The target is a lipocalin/cytosolic fatty-acid binding domain-containing protein from Mytilus.

Target sequence: MAQFLGKWKSVSMSNMEGIGKALGYSDEMIKMAKASTWTFEFTKEGDRWSVSNESNNTPKSTNTYEKEGKELVTKGPSGKCMKLIIKFDSDTKMTVMEKWEQATGWKDMKLVRTIEGNTMTALIAIKGFGRSGKWRKDDPSIREMHID

Starting minibinder sequence: MEELEKELKSLLEDDIMDPFASIFGYSPPAYVFALLVNIFGKVKKSKEVEKVGLTLEDFLEKALKAVKPEKLDDFTDDDLIDLFKKIVKEAAQ

Every structure and every effect on binding described here comes from a computer prediction, not a laboratory measurement.

Our first candidate is K42->R, and with it the binder is predicted to grip the target worse. In the starting design, which is our reference, K42 sits in the binder's third helix, hydrogen-bonds to the backbone of target G24 and rests against target S26. Arginine keeps the positive charge but ends in a broader, flatter group. No reliable bound arrangement emerges for it, so we cannot say which contact suffers. We keep lysine.

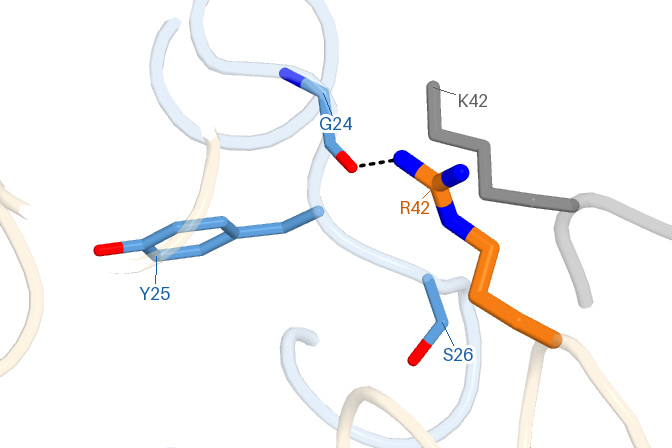
The binder's K42->R beside target G24, Y25 and S26, with the old side chain in gray, the new one in orange and target residues in blue. The close-ups each come from a single predicted structure, whose polar contacts are dashed; a bond that most other predictions lack is treated as absent in the text.

With V37->Q in place, the binder is expected to underperform the reference. Valine, also in the third helix, lies against target E28. The longer glutamine reaches target M29 and M32 instead and hydrogen-bonds to the backbone of target N57. Meanwhile, binder I16 loses its backbone hydrogen bond to target Y25. The new contacts apparently fail to repay what is disturbed, and valine stays.

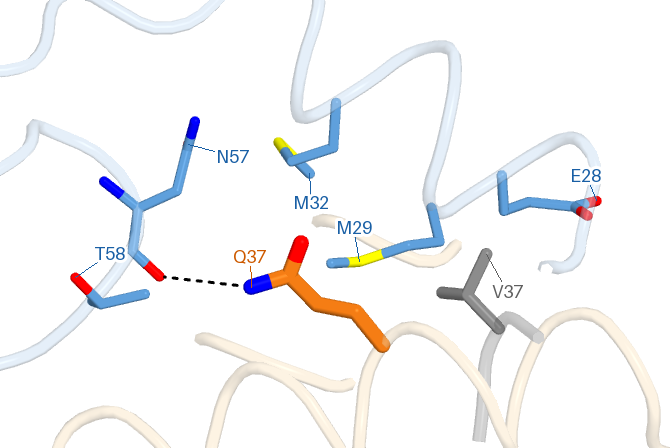
The binder's V37->Q with target E28, M29, M32 and N57.

Swapping in K42->I should leave us with about an equally good binder, according to the prediction. Isoleucine still touches target S26 but cannot make lysine's hydrogen bond to target G24, and binder Y26 comes away from target T58. That suggests the bond and the charge are both dispensable here, which leaves the arginine result unexplained. With nothing gained, the reference stands.

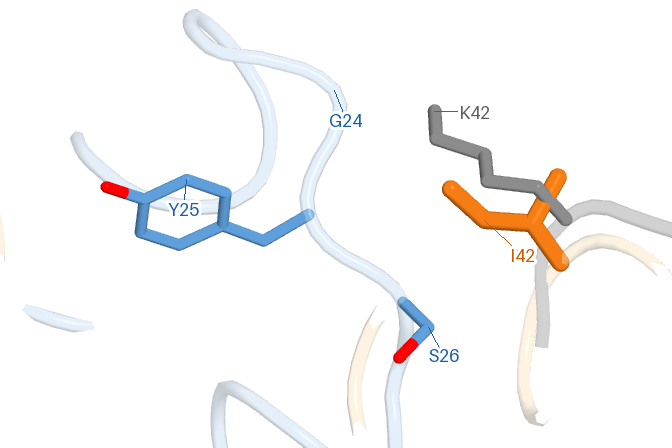
The binder's K42->I near target G24, Y25 and S26.

Think of N38->G as a large downgrade to predicted binding. From the third helix, this asparagine hydrogen-bonds to both the backbone and the side chain of target S26, and it packs against target M29. Glycine has no side chain to do that work, and it also tends to loosen helices. The complex no longer settles into a trustworthy pose, plausibly because an anchor is gone, so we keep N38.

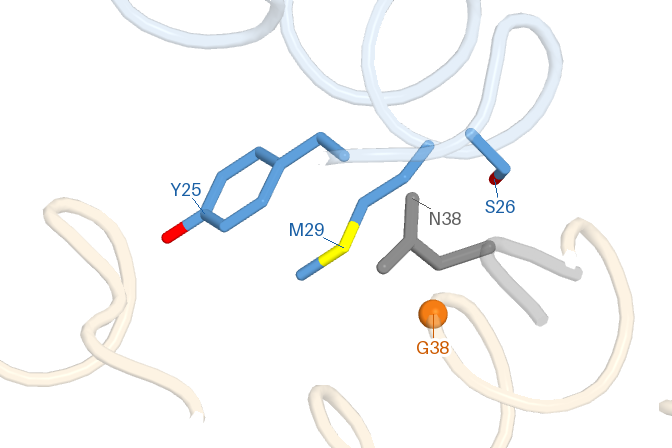
The binder's N38->G next to target Y25, S26 and M29.

Introducing A30->S is predicted to leave binding essentially intact. Both small side chains sit against target T58 near the start of the binder's third helix, and the added hydroxyl finds no hydrogen-bond partner on the target. Elsewhere, binder P19 trades target L23 for target W100, and binder D18 picks up target S78. Either small residue seems to fit, and we stay with alanine.

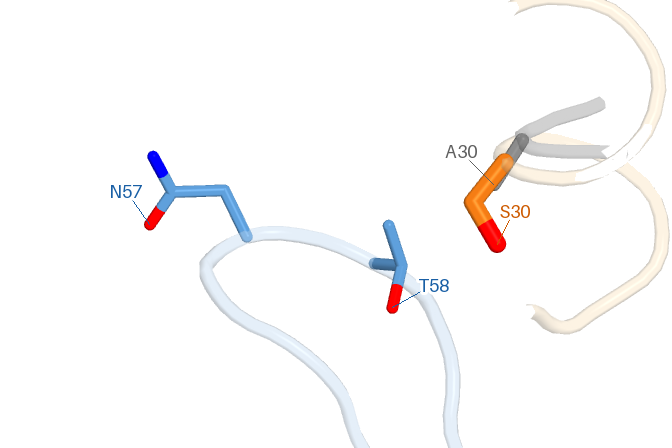
The binder's A30->S alongside target N57 and T58.

Applied to the reference, I16->N favors binding in the model. This position lies in the loop leading into the binder's second helix. Asparagine gives up isoleucine's packing against target Y25 but preserves the backbone hydrogen bond to it. Nearby, binder P19 gains contact with target W100, and binder I23 with target M109. Asparagine is comfortable in turns, so it may help the following helix seat itself. This candidate becomes the reference.

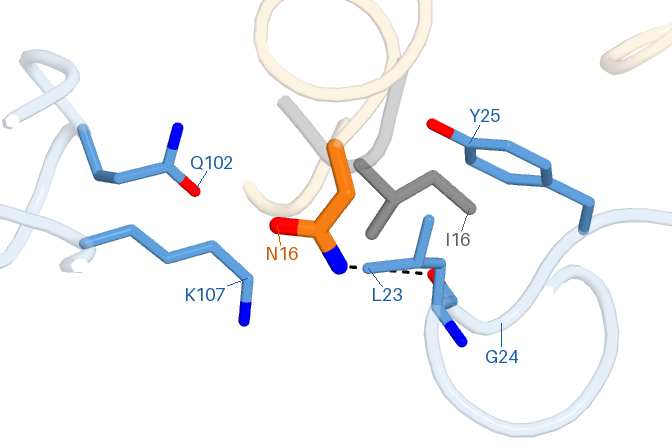
The binder's I16->N among target L23, G24, Y25, Q102 and K107.

With D18->A, the binder is predicted to grip the target better. Aspartate, early in the second helix, hydrogen-bonds to target S78 and lies against target W100. Alanine drops those bonds and packs against target M82 and W100. A methyl group probably suits these greasy neighbors better than a charge that must shed water to approach them. Binder L12, E13 and D14 also gain hydrogen bonds, to target K80, A103 and T104 respectively. We carry A18 forward.

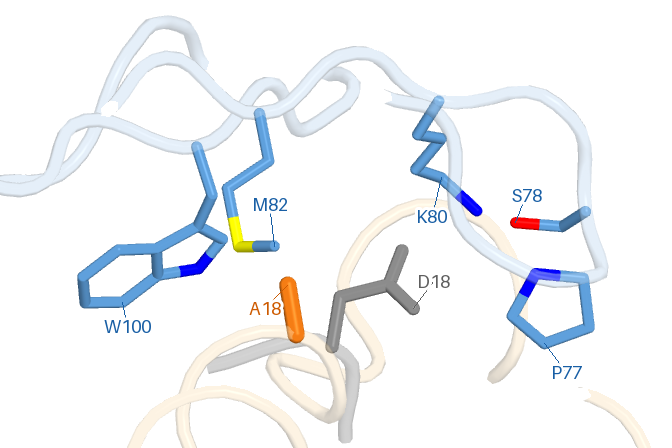
The binder's D18->A with target S78, M82 and W100.

With F24->H in place, the binder is computed to outperform the reference. Phenylalanine, at the end of the second helix, packs against target M13, M16 and W38. Histidine keeps the W38 contact, leaves the methionines and meets target N53, to which its backbone now hydrogen-bonds. Binder F33 also comes to rest on target N57 and T58. A smaller, more polar ring may be a better fit where aromatic and polar neighbors meet. H24 joins the reference.

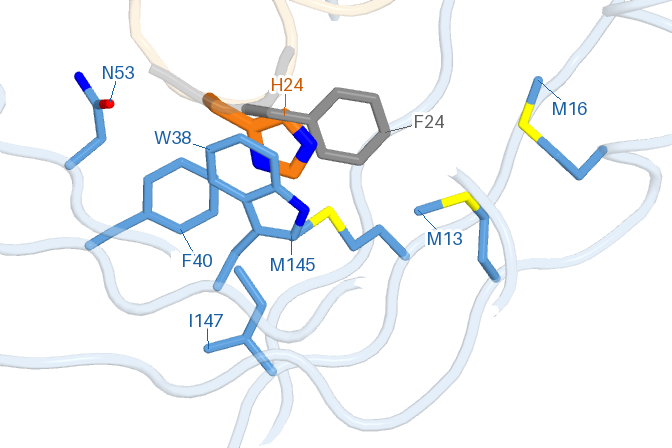
The binder's F24->H among target M13, M16, W38 and N53.

Swapping in A18->T gives a binder predicted to be about as good as the reference. Threonine retains alanine's contact with target W100, adds target M109 and hydrogen-bonds to target K107. However, binder L12, E13 and D14 lose hydrogen bonds to target K80 and A103. The gains and losses may simply cancel, and alanine remains.

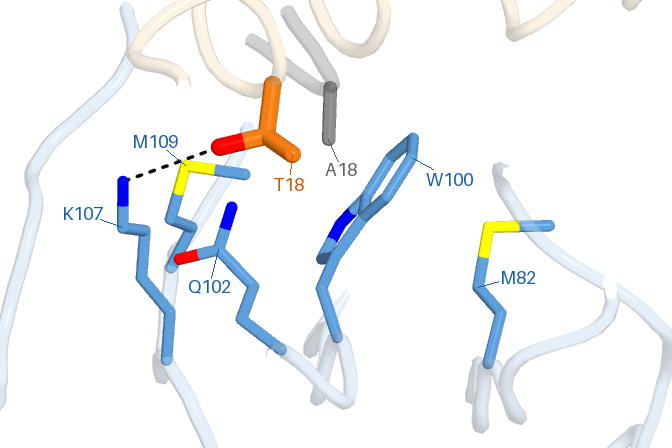
The binder's A18->T near target W100, K107 and M109.

In the model, N38->Y amounts to a severe downgrade to binding. Asparagine's hydrogen bonds to target S26 and its packing on target M29 disappear, and tyrosine finds no lasting contact of its own. Binder D14 and N16 lose hydrogen bonds as well. Since both removing and enlarging this side chain are so costly, the site probably depends on the particular reach and bonding pattern of a short amide. We retain N38.

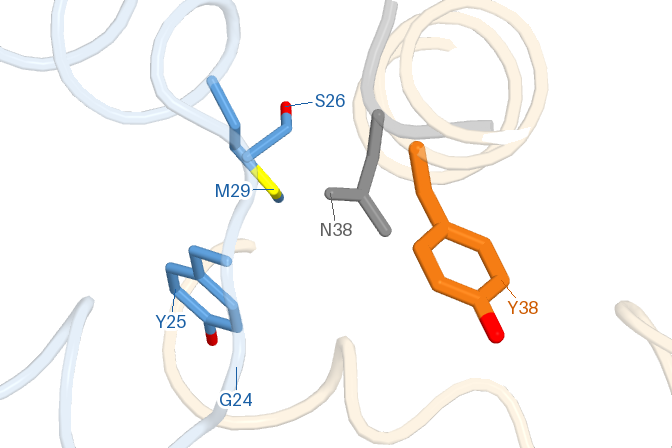
The binder's N38->Y beside target G24, Y25, S26 and M29.

Introducing I23->A and G41->A together is expected to lower binding sharply. In the second helix, isoleucine packs against target I124 while its backbone hydrogen-bonds to target R113. Alanine loses that bond and only grazes target F40 and I124. In the third helix, G41 hardly reaches target S26 and E28, whereas alanine presses against E28. Lost hydrophobic packing is a plausible cause, but so is crowding at position 41, and this pair cannot separate them. Neither mutation is kept.

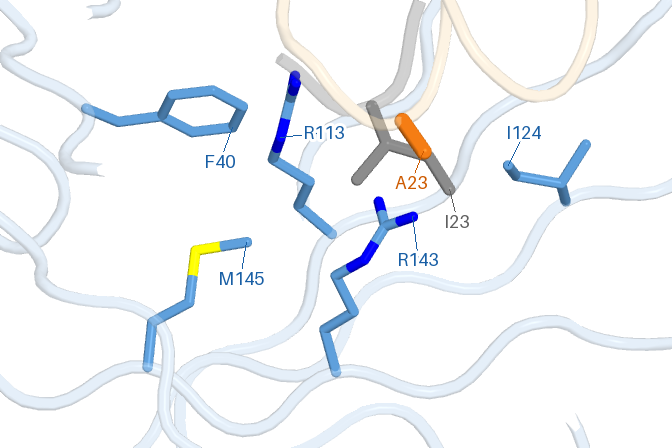
The binder's I23->A with target F40, R113 and I124.

Applied to the reference, G25->T disfavors predicted binding. This glycine follows the second helix, and its backbone hydrogen-bonds to target N63. Threonine exchanges that for packing on target V51 and N53 and a hydrogen bond to target R113. Binder N16, P19 and F33 lose their contacts with target Q102, W100 and M32 respectively. The loop may need a backbone shape that comes easily to glycine and poorly to a branched residue. Glycine stays.

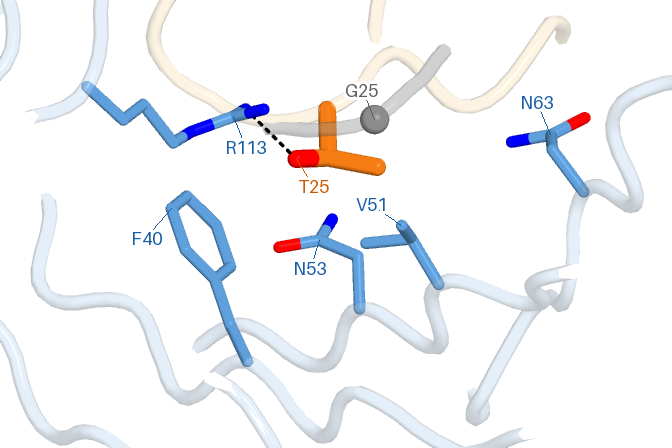
The binder's G25->T among target V51, N53, N63 and R113.

With F20->G, the binder is predicted to grip the target far worse. The phenylalanine ring extends from the second helix onto M29, M32 and A33, a hydrophobic patch on a target helix. Glycine removes the ring and may weaken the binder's own helix too. No dependable pose is found, which is consistent with F20 acting as a hydrophobic anchor. The reference is unchanged.

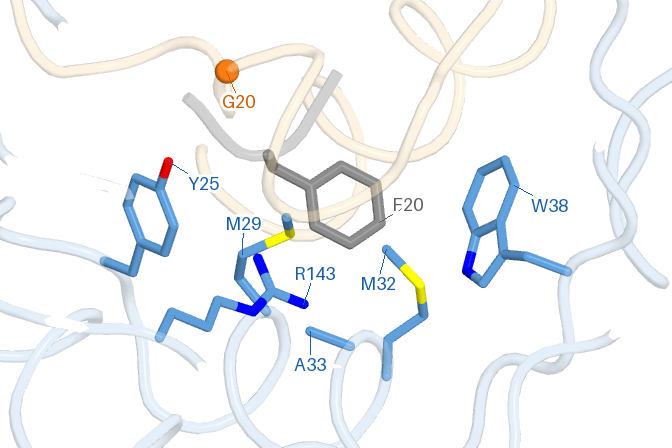
The binder's F20->G, laid onto the earlier design's pose, with target Y25, M29, M32 and A33.

With E13->S and K42->Q in place, the binder is modelled as underperforming the reference. E13, in the first helix, packs on target A103 and uses its backbone to hydrogen-bond to target K80 and A103. Serine merely brushes A103. Glutamine at 42 preserves the hydrogen bond to target G24 and adds packing on target S26. The visible loss is therefore around position 13, although we cannot assign blame when both change at once. We drop both.

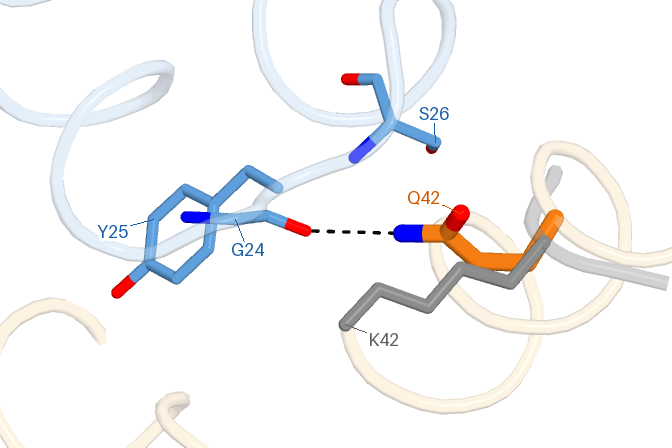
The binder's K42->Q next to target G24, Y25 and S26.

Swapping in S27->N and D77->H should, by the prediction, make a stronger binder. In the loop before the third helix, serine scarcely reaches target N53 and S61. Asparagine packs against target W38 and S61 and hydrogen-bonds to target T58 and to the backbones of target N53 and P59. In the seventh helix, histidine replaces aspartate's side-chain contacts to target S78 with a hydrogen bond from its own backbone. Binder D14 also gains a salt bridge to target K107, and binder N16 a hydrogen bond to it. This comparison cannot divide the credit, and both mutations enter the reference.

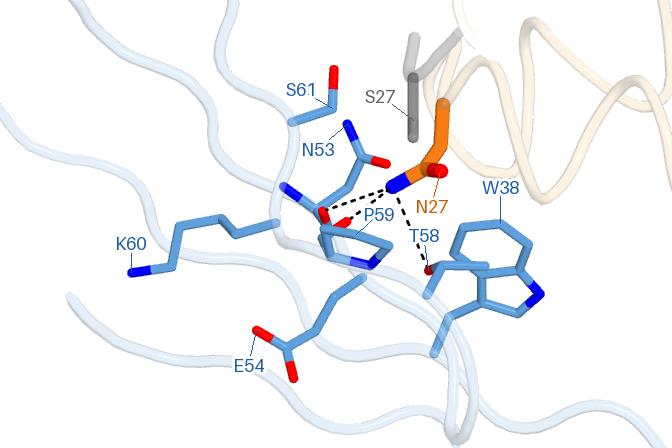
The binder's S27->N with target W38, N53, T58, P59 and S61.

Think of A18->P as a neutral mutation for predicted binding. Proline keeps alanine's packing on target W100 and M109 and also touches target K107, while binder N16 loses its hydrogen bond to that lysine. Proline is often tolerated in the first turn of a helix, which may be why it does no harm. Alanine, threonine and proline thus look interchangeable here, and we keep alanine.

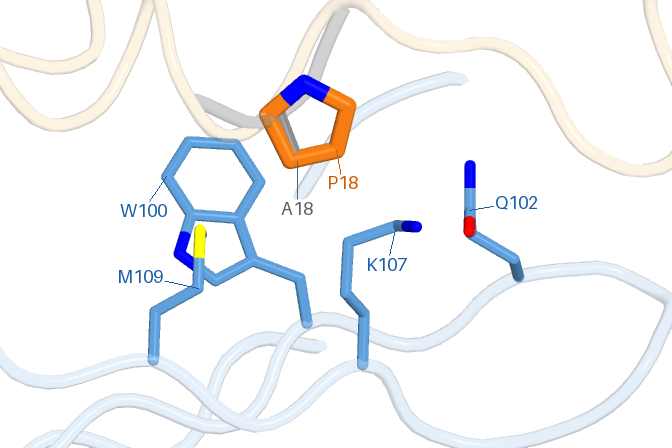
The binder's A18->P near target W100, K107 and M109.

Introducing N27->S is predicted to lower binding. Asparagine's hydrogen bonds to target N53, T58 and P59 vanish, along with its packing on target W38, and serine makes only glancing contact with target S61 and N63. Neighboring binder Y26 loses hydrogen bonds to target S61 and G76. Because binder H77 is still present, this reversal shows that N27 contributes in its own right, probably by pinning the loop to the target. It leaves the value of H77 open. We keep N27.

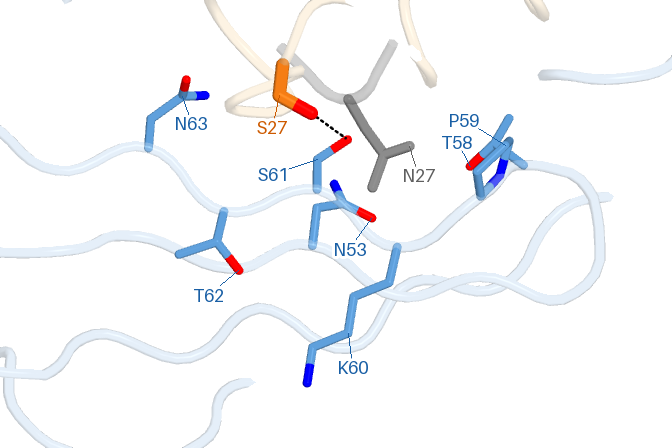
The binder's N27->S among target N53, T58, P59, S61 and N63.

The best design overall carries I16->N, D18->A, F24->H, S27->N and D77->H. It is predicted to bind far better than the starting design, and its interface is modelled with confidence.

Final sequence: MEELEKELKSLLEDDNMAPFASIHGYNPPAYVFALLVNIFGKVKKSKEVEKVGLTLEDFLEKALKAVKPEKLDDFTHDDLIDLFKKIVKEAAQ

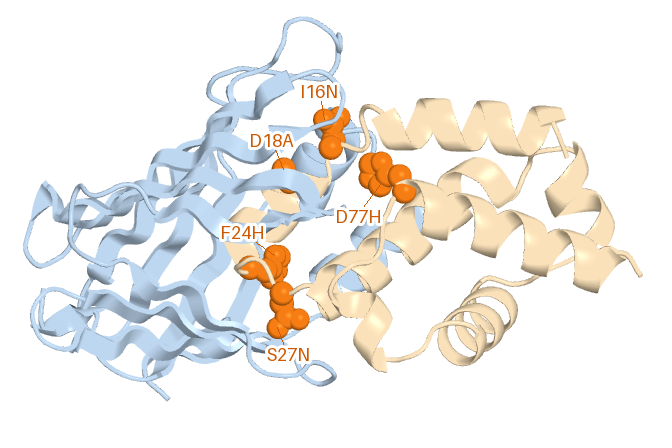
The whole final complex, with the target in pale blue, the binder in pale orange and the side chains that differ from the start as orange spheres.

So what does this target want from a binder? The predictions favor an interface carried by the binder's second and third helices and the adjoining loops. On the hydrophobic side, they favor a large nonpolar side chain such as F20 against target M29 and A33, and a compact, uncharged residue at binder position 18 against target W100. Binder I23 on target I124 is probably worth preserving, though it was only changed as part of a pair.

On the polar side, they favor short amides that reach the target's backbone: binder N38 at target S26, and binder N27 at target N53 and P59. They also prefer asparagine to isoleucine at binder position 16, and histidine to phenylalanine at 24, beside target W38. Binder position 30 accepts alanine or serine, and 42 accepts lysine or isoleucine.

The predictions argue against glycine at binder positions 20 and 38, tyrosine at 38, aspartate at 18 and arginine at 42. They also advise leaving binder G25 and V37 alone, since the larger residues tried there make new contacts and are still predicted to bind less well.